The target was alpha-ribazole phosphatase from Budviciaceae, and the binder was a nanobody.

Target sequence: MSLHNTYYVLRHGNSLANQQKIVISDIQHGRDAYGLSPWGIAQVVRTLENWPFPKPDIIFHSDFKRTTETAALVSDHLSVPLKPNPALRERYFGDFEKLDDSHYPPVWQHDAEDPEHEFGNVESLESVCARQMAFIKELEQQYNGKHILLVGHGDPLQILLTHFLDKPLNQHRELVHLETAEVRALIPEYDKA

Starting nanobody sequence: EVQLVESGGGQVETGGSLRLSCQASGSISSFDFMAWFRQRPGKEREFVATIEIADNIATYGSSVKGRFTISRDNAKSTVYLQMNSLKPEDTAVYYCYAVRNERDSWGQGTQVTVSS

Computed backbone of the complex, before any changes:
């Protein structure tokens, strides 16, 4: 896919959900709760002090509290406008919502077998990829030659990165882990510009 | 498990200086990092400064950068916050915060009051 804009992805900083080791993937639970931990705030500030890319022209972010707070720190530090968009939301983990994070490996095993599975009413890999790609297609129609930062969640951003590497979505857990508050270029060749 | 005790708060005039101390109940060499947060009247707790213990890298909030300096003394298991050029908006309860093995701890806080 040939893009007219340059995209960067940022996973939110450590959150209260991460500290509690629980799954918070429903917007009804994550919009107004489970924001950044004090550790997550410090992580994001450190990323900003060592920002490795050109300054973004605009930030789009998931409307979960943890991603909203991460985007706000970036916007304030870099003086860049931001807009929320639900396409960047966390992957919905269905029956595993609010359970401990030990429920992730069974989901990831189903991912490896069938990227369209809905085990436990978990949102499929294809659904996560499709909503993020639809948003990128919208941005490609609205912006040209811009540096765009997307602030989101670990699993959705790894799925998106996997797509842009031309790898099957069922391999999304094989990528180098995207750490909290880590920023990456969406396409590795962005760094060659 | 990790206990953090802040000291050094007090009242000071605008433009003045204070140094806060945070003593940990064990060696800080094993901590992932230590930080200062503050809670201004009617506001939520906000980030002030942090120091990464392994590599000694300090990071500051934008409102204090250039005025505050975080440092440490491993022998005394203590982290310091030197606060210079104080302003009335720096009036807050200052909290020490530490992370070790992905577990966090808070101090009880020390009051800083900056009068005009």
């Amino acid at each position: 896919m040939s893009l007219h804009n340059t995209y960067y992805v940022l996973r939110h900083g450590n959150s209260l959900a991460n500290q509690q080791k629980i799954v918070i993937s429903d917007i009804q639970h994550g919009r107004d709760a489970y924001g950044l931990s004090p550790w997550g705030i410090a992580q994001v500030v450190r990323t900003l002090e060592n920002w490795p890319f050109p300054k973004p022209d605009i930030i789009f972010h998931s409307d979960f509290k943890r991603t909203t707070e991460t985007a706000a720190l970036v916007s304030d530090h870099l003086s860049v406008p931001l807009k929320p968009n639900p396409a960047l939301r966390e992957r919905y983990f269905g029956d595993f919502e609010k359970l401990d994070d030990s429920h992730y490996p069974p989901v990831w095993q189903h991912d490896a077998e069938d990227p369209e599975h809905e085990f436990g009413n978990v949102e499929s890999l294809e659904s996560v990829c499709a909503r993020q790609m639809a948003f990128i297609k919208e941005l490609e129609q609205q912006y040209n030659g811009k540096h765009i930062l997307l602030v989101g969640h670990g699993d959705p951003l790894q799925i998106l990165l996997t797509h842009f590497l031309d790898k099957p979505l069922n391999q999304h857990r094989e990528l180098v882990h995207l750490e909290t508050a880590e920023v990456r270029a969406l396409i590795p060749e962005y760094d060659k510009a | 498990e990790v206990q953090l005790v802040e000291s050094g708060g007090g009242q000071v005039e605008t433009g003045g200086s204070l140094r806060l101390s945070c003593q940990a109940s064990g060696s800080i060499s094993s901590f992932d990092f230590m930080a200062w947060f503050r809670q201004r009247p009617g506001k939520e707790r906000e980030f002030v400064a942090t120091i990464e213990i392994a590599d000694n890298i300090a990071t500051y909030g934008s409102s204090v950068k250039g005025r505050f300096t975080i440092s440490r003394d491993n022998a005394k298991s203590t982290v310091y916050l030197q606060m210079n050029s104080l302003k009335p908006e720096d009036t807050a309860v200052y909290y020490c915060y530490a992370v070790r093995n992905e577990r966090d701890s808070w101090g009880q806080g020390t009051q800083v009051t900056v009068s005009s």

No measured affinities support the outcomes reported here; they are predictions, and the structures behind them are computed models too.

The first step joined two substitutions, S29L+E102N (residues are numbered sequentially along each chain). When introduced into this binder, the pair was predicted to improve binding to the target. In CDR3, the binder's E102 had formed a salt bridge with the target's K21 and packed against W39; N102 kept only packing against K21. Position 29, in CDR1, had no steady contact before or after. The salt bridge was evidently dispensable, perhaps because a neutral polar side chain suits this mixed surface well enough, but the two substitutions were not separated, so neither can take the credit. Both were carried into the template.

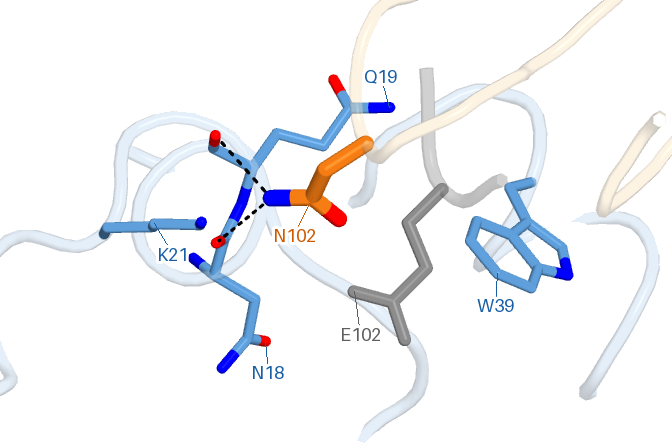
Close-up of E102N, with the old side chain in gray, the new one in orange and the target's N18, Q19, K21 and W39 in blue. The close-ups each come from a single predicted structure, whose polar contacts are dashed; the text follows the consensus of the predictions, so the two can differ.

The second step was V99Y, in CDR3. Its predicted effect on the binder's hold on the target: looser. Both the old valine and the new tyrosine packed against the target's W39, so the direct contact survived. Elsewhere, the binder's D32 lost its packing on W39 and T59 its packing on R46, while F47 gained contact with I41. The larger ring may have disturbed its surroundings, which then included F33. The template kept V99.

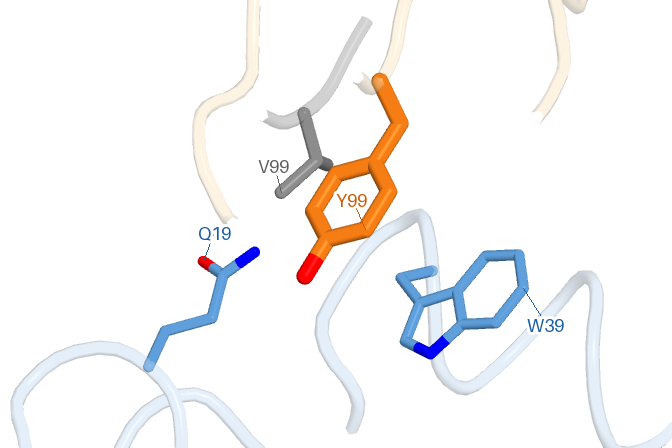
Close-up of V99Y beside the target's Q19 and W39.

The third step was Y97M, also in CDR3. The variant was predicted to show much weaker binding than the template. Y97 had packed against the target's P38 and hydrogen-bonded to Q19. The model could not place the methionine reliably, so its own contacts are unknown. Methionine is nonpolar and could not have replaced the tyrosine's hydrogen bond, which probably contributed to the loss. Y97 was retained.

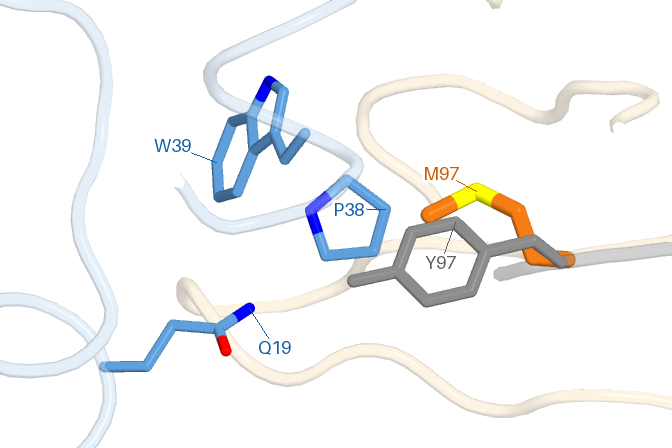
Close-up of Y97M, laid onto the earlier design's pose, with the target's Q19, P38 and W39.

The fourth step was F33Q, in CDR1. When introduced into this binder, it was predicted to impair binding to the target severely. F33 had packed against W39 and A42 on the target, a largely nonpolar patch. No dependable position was found for Q33. A polar amide was probably a poor exchange for an aromatic ring here, and the template kept its phenylalanine.

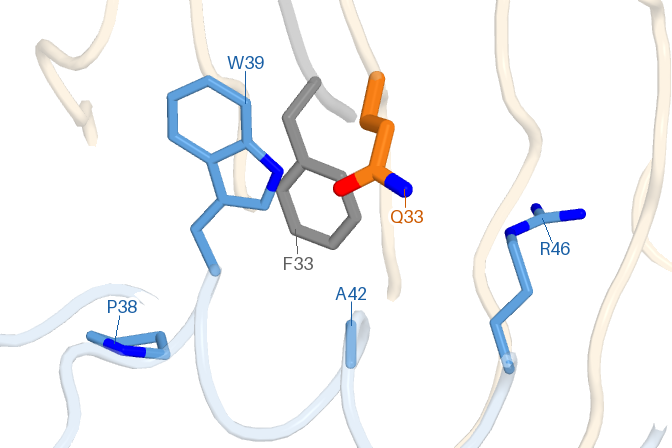
Close-up of F33Q, laid onto the earlier design's pose, with the target's P38, W39, A42 and R46.

The fifth step was T59E, in CDR2. Its predicted effect on the binder's hold on the target: much looser. T59 had packed against V45, R46 and E49 and hydrogen-bonded to R46. The glutamate's placement was uncertain. Its negative charge could in principle have attracted the target's R46, but the like-charged E49 was also part of this site, and repulsion from it may have prevailed. T59 stayed.

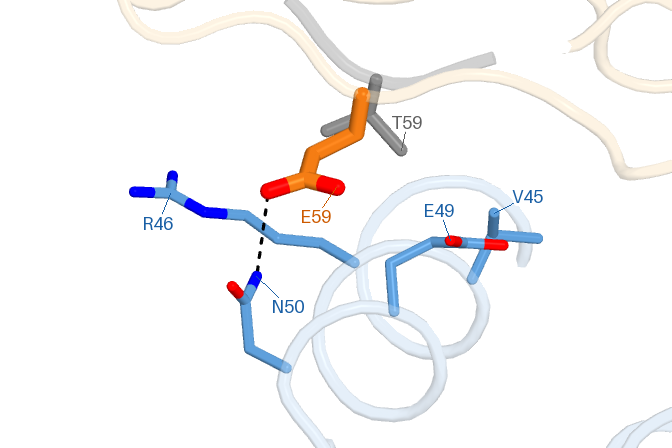
Close-up of T59E near the target's V45, R46, E49 and N50.

The sixth step was F33A, in CDR1. The variant was predicted to show stronger binding than the template. F33 had touched W39 and A42; the small A33 kept contact with W39 alone. Around it, the binder's T50 now packed against A42, E52 packed against W39, and the side chain of Y97 hydrogen-bonded to the backbone of W39, although D32 lost its contact there. The smaller side chain may have left room for these neighbors to settle. F33A joined the template.

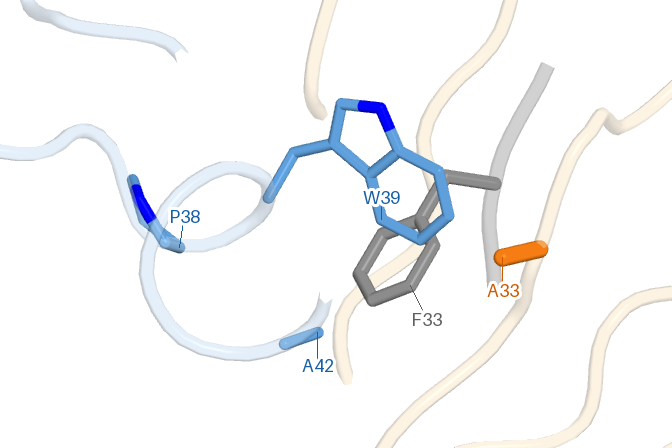
Close-up of F33A beside the target's P38, W39 and A42.

The seventh step was N102Y, in CDR3. When introduced into this binder, it was predicted to impair binding to the target severely. N102 had hydrogen-bonded to the target's N14 and packed against Q19, whereas Y102 made only slight contact with either. The binder's T50 also lost its packing on A42. The bulkier ring probably fitted poorly where a compact polar group had sat. N102 was kept.

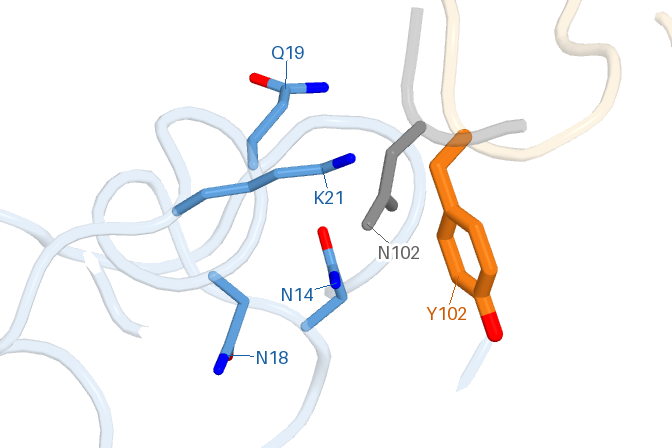
Close-up of N102Y beside the target's N14, N18, Q19 and K21.

The eighth step joined two CDR3 substitutions, Y97K+N102T. Their predicted effect on the binder's hold on the target: much looser. Y97 had packed against P38 and hydrogen-bonded to the backbone of W39; N102 had its contacts with N14 and Q19. Neither replacement could be placed with confidence. Lysine lacks the aromatic ring that had lain against the proline, a likely part of the loss, but the pair does not show how much was due to N102T. Neither was carried forward.

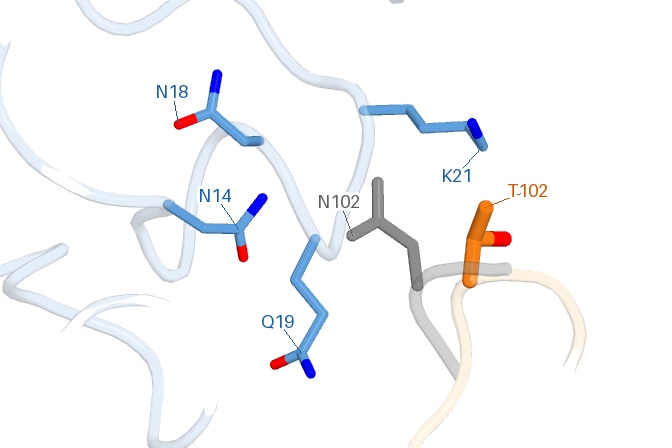
Close-up of N102T, laid onto the earlier design's pose, with the target's N14, N18, Q19 and K21.

The ninth step was Y97L. The variant was expected to show much weaker binding than the template. L97 still packed against the target's P38, as Y97 had, but the hydrogen bond to the backbone of W39 was gone, since leucine has no polar group to make it. Nonpolar contact alone was apparently not enough in this template, which kept Y97.

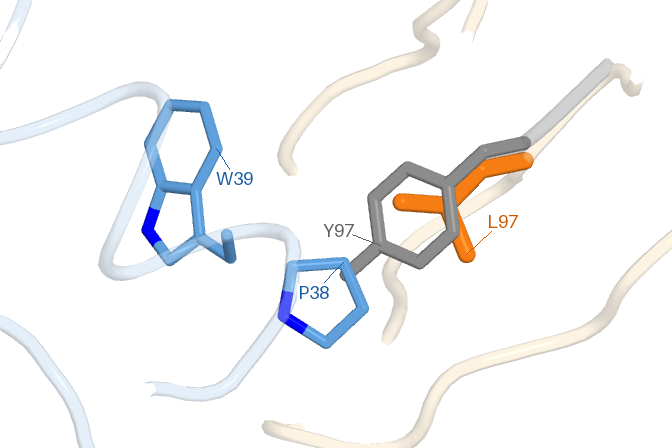
Close-up of Y97L beside the target's P38 and W39.

The tenth step was V99Y, now in a template carrying A33 rather than F33. When introduced into this binder, it was predicted to improve binding to the target. As in the second step, valine and tyrosine both packed against W39; this time the binder's D104 also gained packing on P38. Because F33A was the only difference between the two templates, the smaller residue at 33 appears to be what made the tyrosine acceptable, possibly by freeing space. V99Y entered the template.

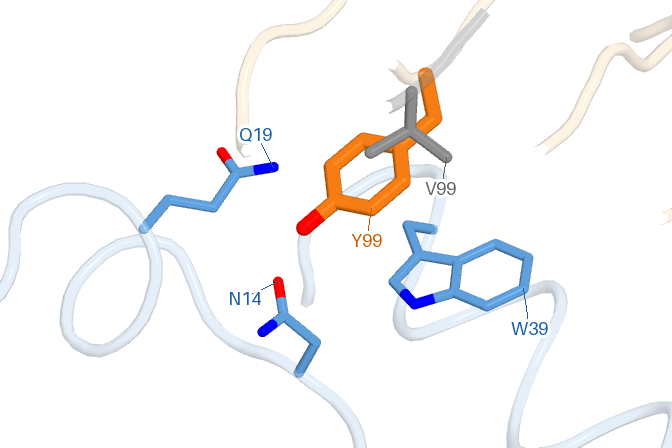
Close-up of V99Y beside the target's N14, Q19 and W39.

The eleventh step joined E52P, in CDR2, and N102F, in CDR3. Their predicted effect on the binder's hold on the target: much looser. E52 had packed against W39 and R46 and formed a salt bridge with R46; N102 had packed against Q19 and hydrogen-bonded to its backbone. Neither new side chain was placed reliably. Proline cannot supply the charge that paired with R46, nor phenylalanine the hydrogen bond to Q19, but the two losses cannot be apportioned. The template was unchanged.

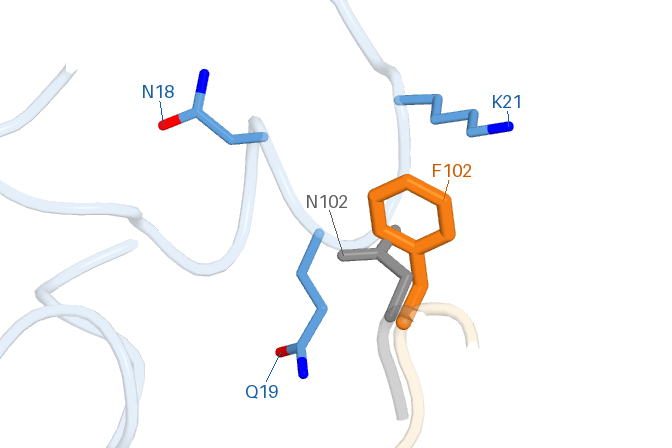
Close-up of N102F beside the target's N18, Q19 and K21.

The twelfth step joined I57T, in CDR2, and D104S, in CDR3. The variant was predicted to show much weaker binding than the template. I57 had packed against the target's R46, and T57 made no steady contact. D104 had hydrogen-bonded to Q19 and packed against P38; S104 kept only the hydrogen bond. Both replacements are smaller and reached less of the target, a plausible cause, though the share of each is unknown. Both were dropped.

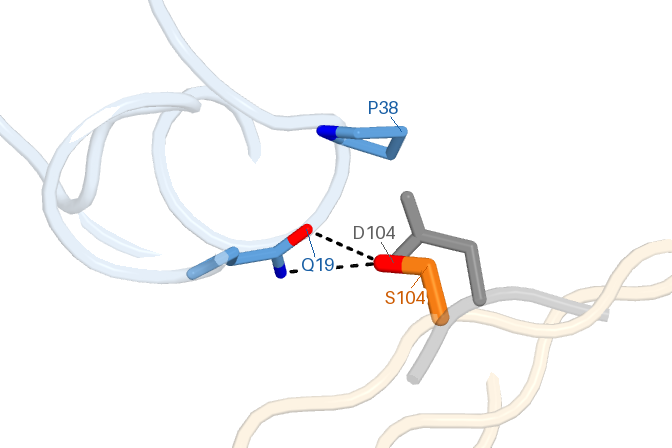
Close-up of D104S beside the target's Q19 and P38.

The thirteenth step was A58L, in CDR2. When introduced into this binder, it was predicted to improve binding to the target. Neither A58 nor L58 made steady contact with the target, and the binder's I57 even lost its packing on R46. The contacts therefore do not explain the gain. A58L was carried forward.

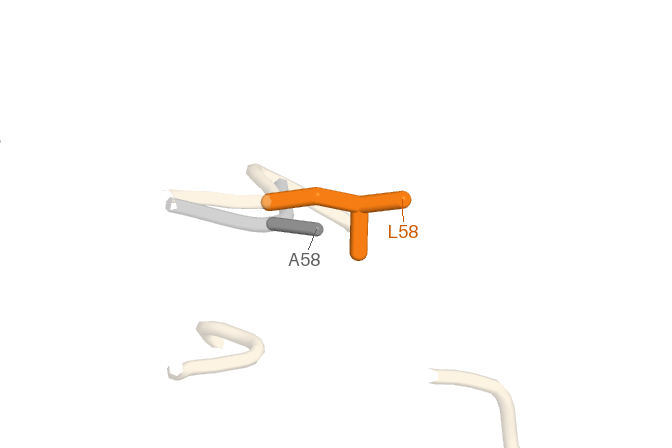
Close-up of A58L, with no target residue close enough to be drawn.

The fourteenth step was D104W, in CDR3. Its predicted effect on the binder's hold on the target: much looser. D104 had hydrogen-bonded to Q19 and packed against P38, and no trustworthy position emerged for W104. Tryptophan is far larger and uncharged, so it probably could not occupy the same space. D104 remained.

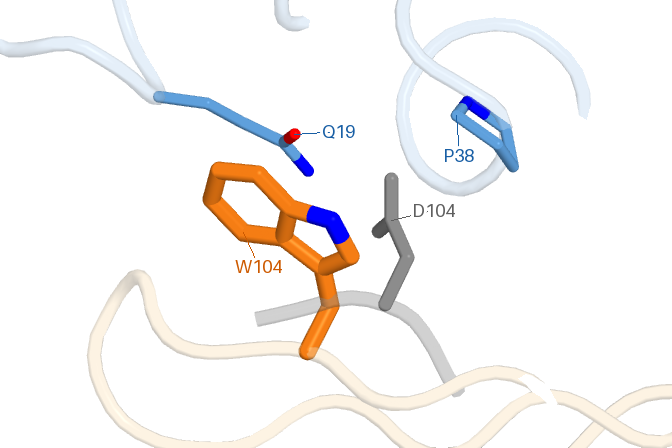
Close-up of D104W beside the target's Q19 and P38.

The fifteenth step was Y97M, tested again in the altered template. The variant was predicted to show binding about on par with the template. M97 made only marginal contact with P38 and W39, and the hydrogen bond to the backbone of W39 was lost. T50 also lost its contact with A42, while I57 regained packing on R46 and N102 exchanged its hydrogen bond to the backbone of Q19 for one to N14. These gains may have offset the losses. With no predicted advantage, M97 was not adopted.

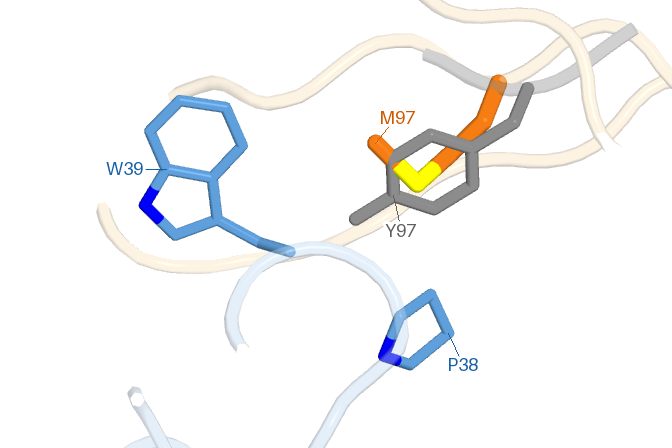
Close-up of Y97M beside the target's P38 and W39.

The sixteenth step was E52Q, in CDR2. When introduced into this binder, it was predicted to impair binding to the target severely. Q52 still packed against W39 and hydrogen-bonded to R46, but glutamine is neutral, so the salt bridge with R46 was lost. I57's renewed packing on R46 did not compensate. The charge itself therefore seems to have mattered, and E52 was kept.

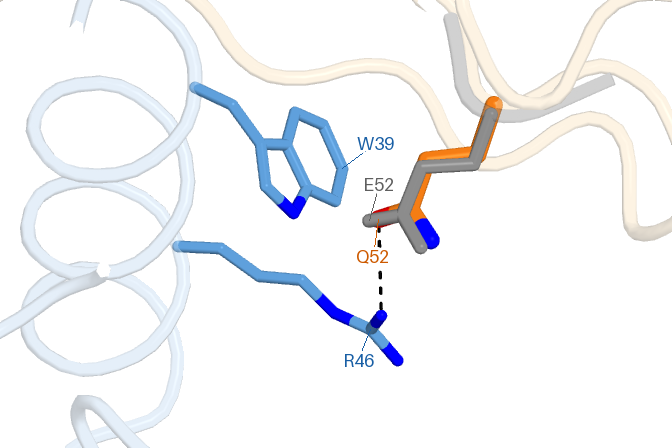
Close-up of E52Q beside the target's W39 and R46.

The best design was thus the template left by the thirteenth step, carrying S29L, E102N, F33A, V99Y and A58L. It was predicted to bind far better than the starting nanobody, with a confidently modelled interface.

Final nanobody sequence: EVQLVESGGGQVETGGSLRLSCQASGSILSFDAMAWFRQRPGKEREFVATIEIADNILTYGSSVKGRFTISRDNAKSTVYLQMNSLKPEDTAVYYCYAYRNNRDSWGQGTQVTVSS

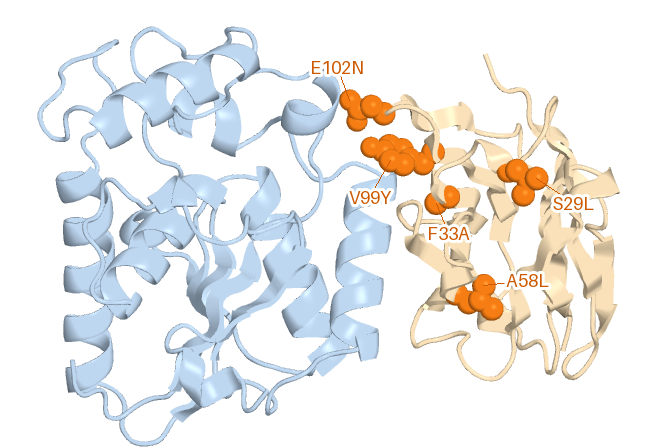
The whole final complex, with the target in pale blue, the binder in pale orange and the side chains that differ from the start as orange spheres.

Taken together, the predictions favor a binder that meets the target's P38 and W39 with well-fitted aromatic side chains and its R46 with a negative charge. At position 99, tyrosine against W39 was favored only once position 33 was small; at 33, alanine was preferred to phenylalanine, and glutamine was to be avoided. At 97, tyrosine was the safest choice: leucine was costly, lysine failed in a pair, and methionine went from harmful to neutral as the template changed. At 52, glutamate should be kept, since even glutamine was poorly tolerated. At 102, asparagine suited the polar surface around Q19, and tyrosine did not; phenylalanine and threonine failed only in company, so their own effects remain uncertain. At 104, aspartate should stay and tryptophan be avoided, with serine doubtful. At 59, threonine was preferred to glutamate, which brought a negative charge near E49. Leucine at 58 was favored for reasons the contacts do not show, and the value of leucine at 29 was never isolated.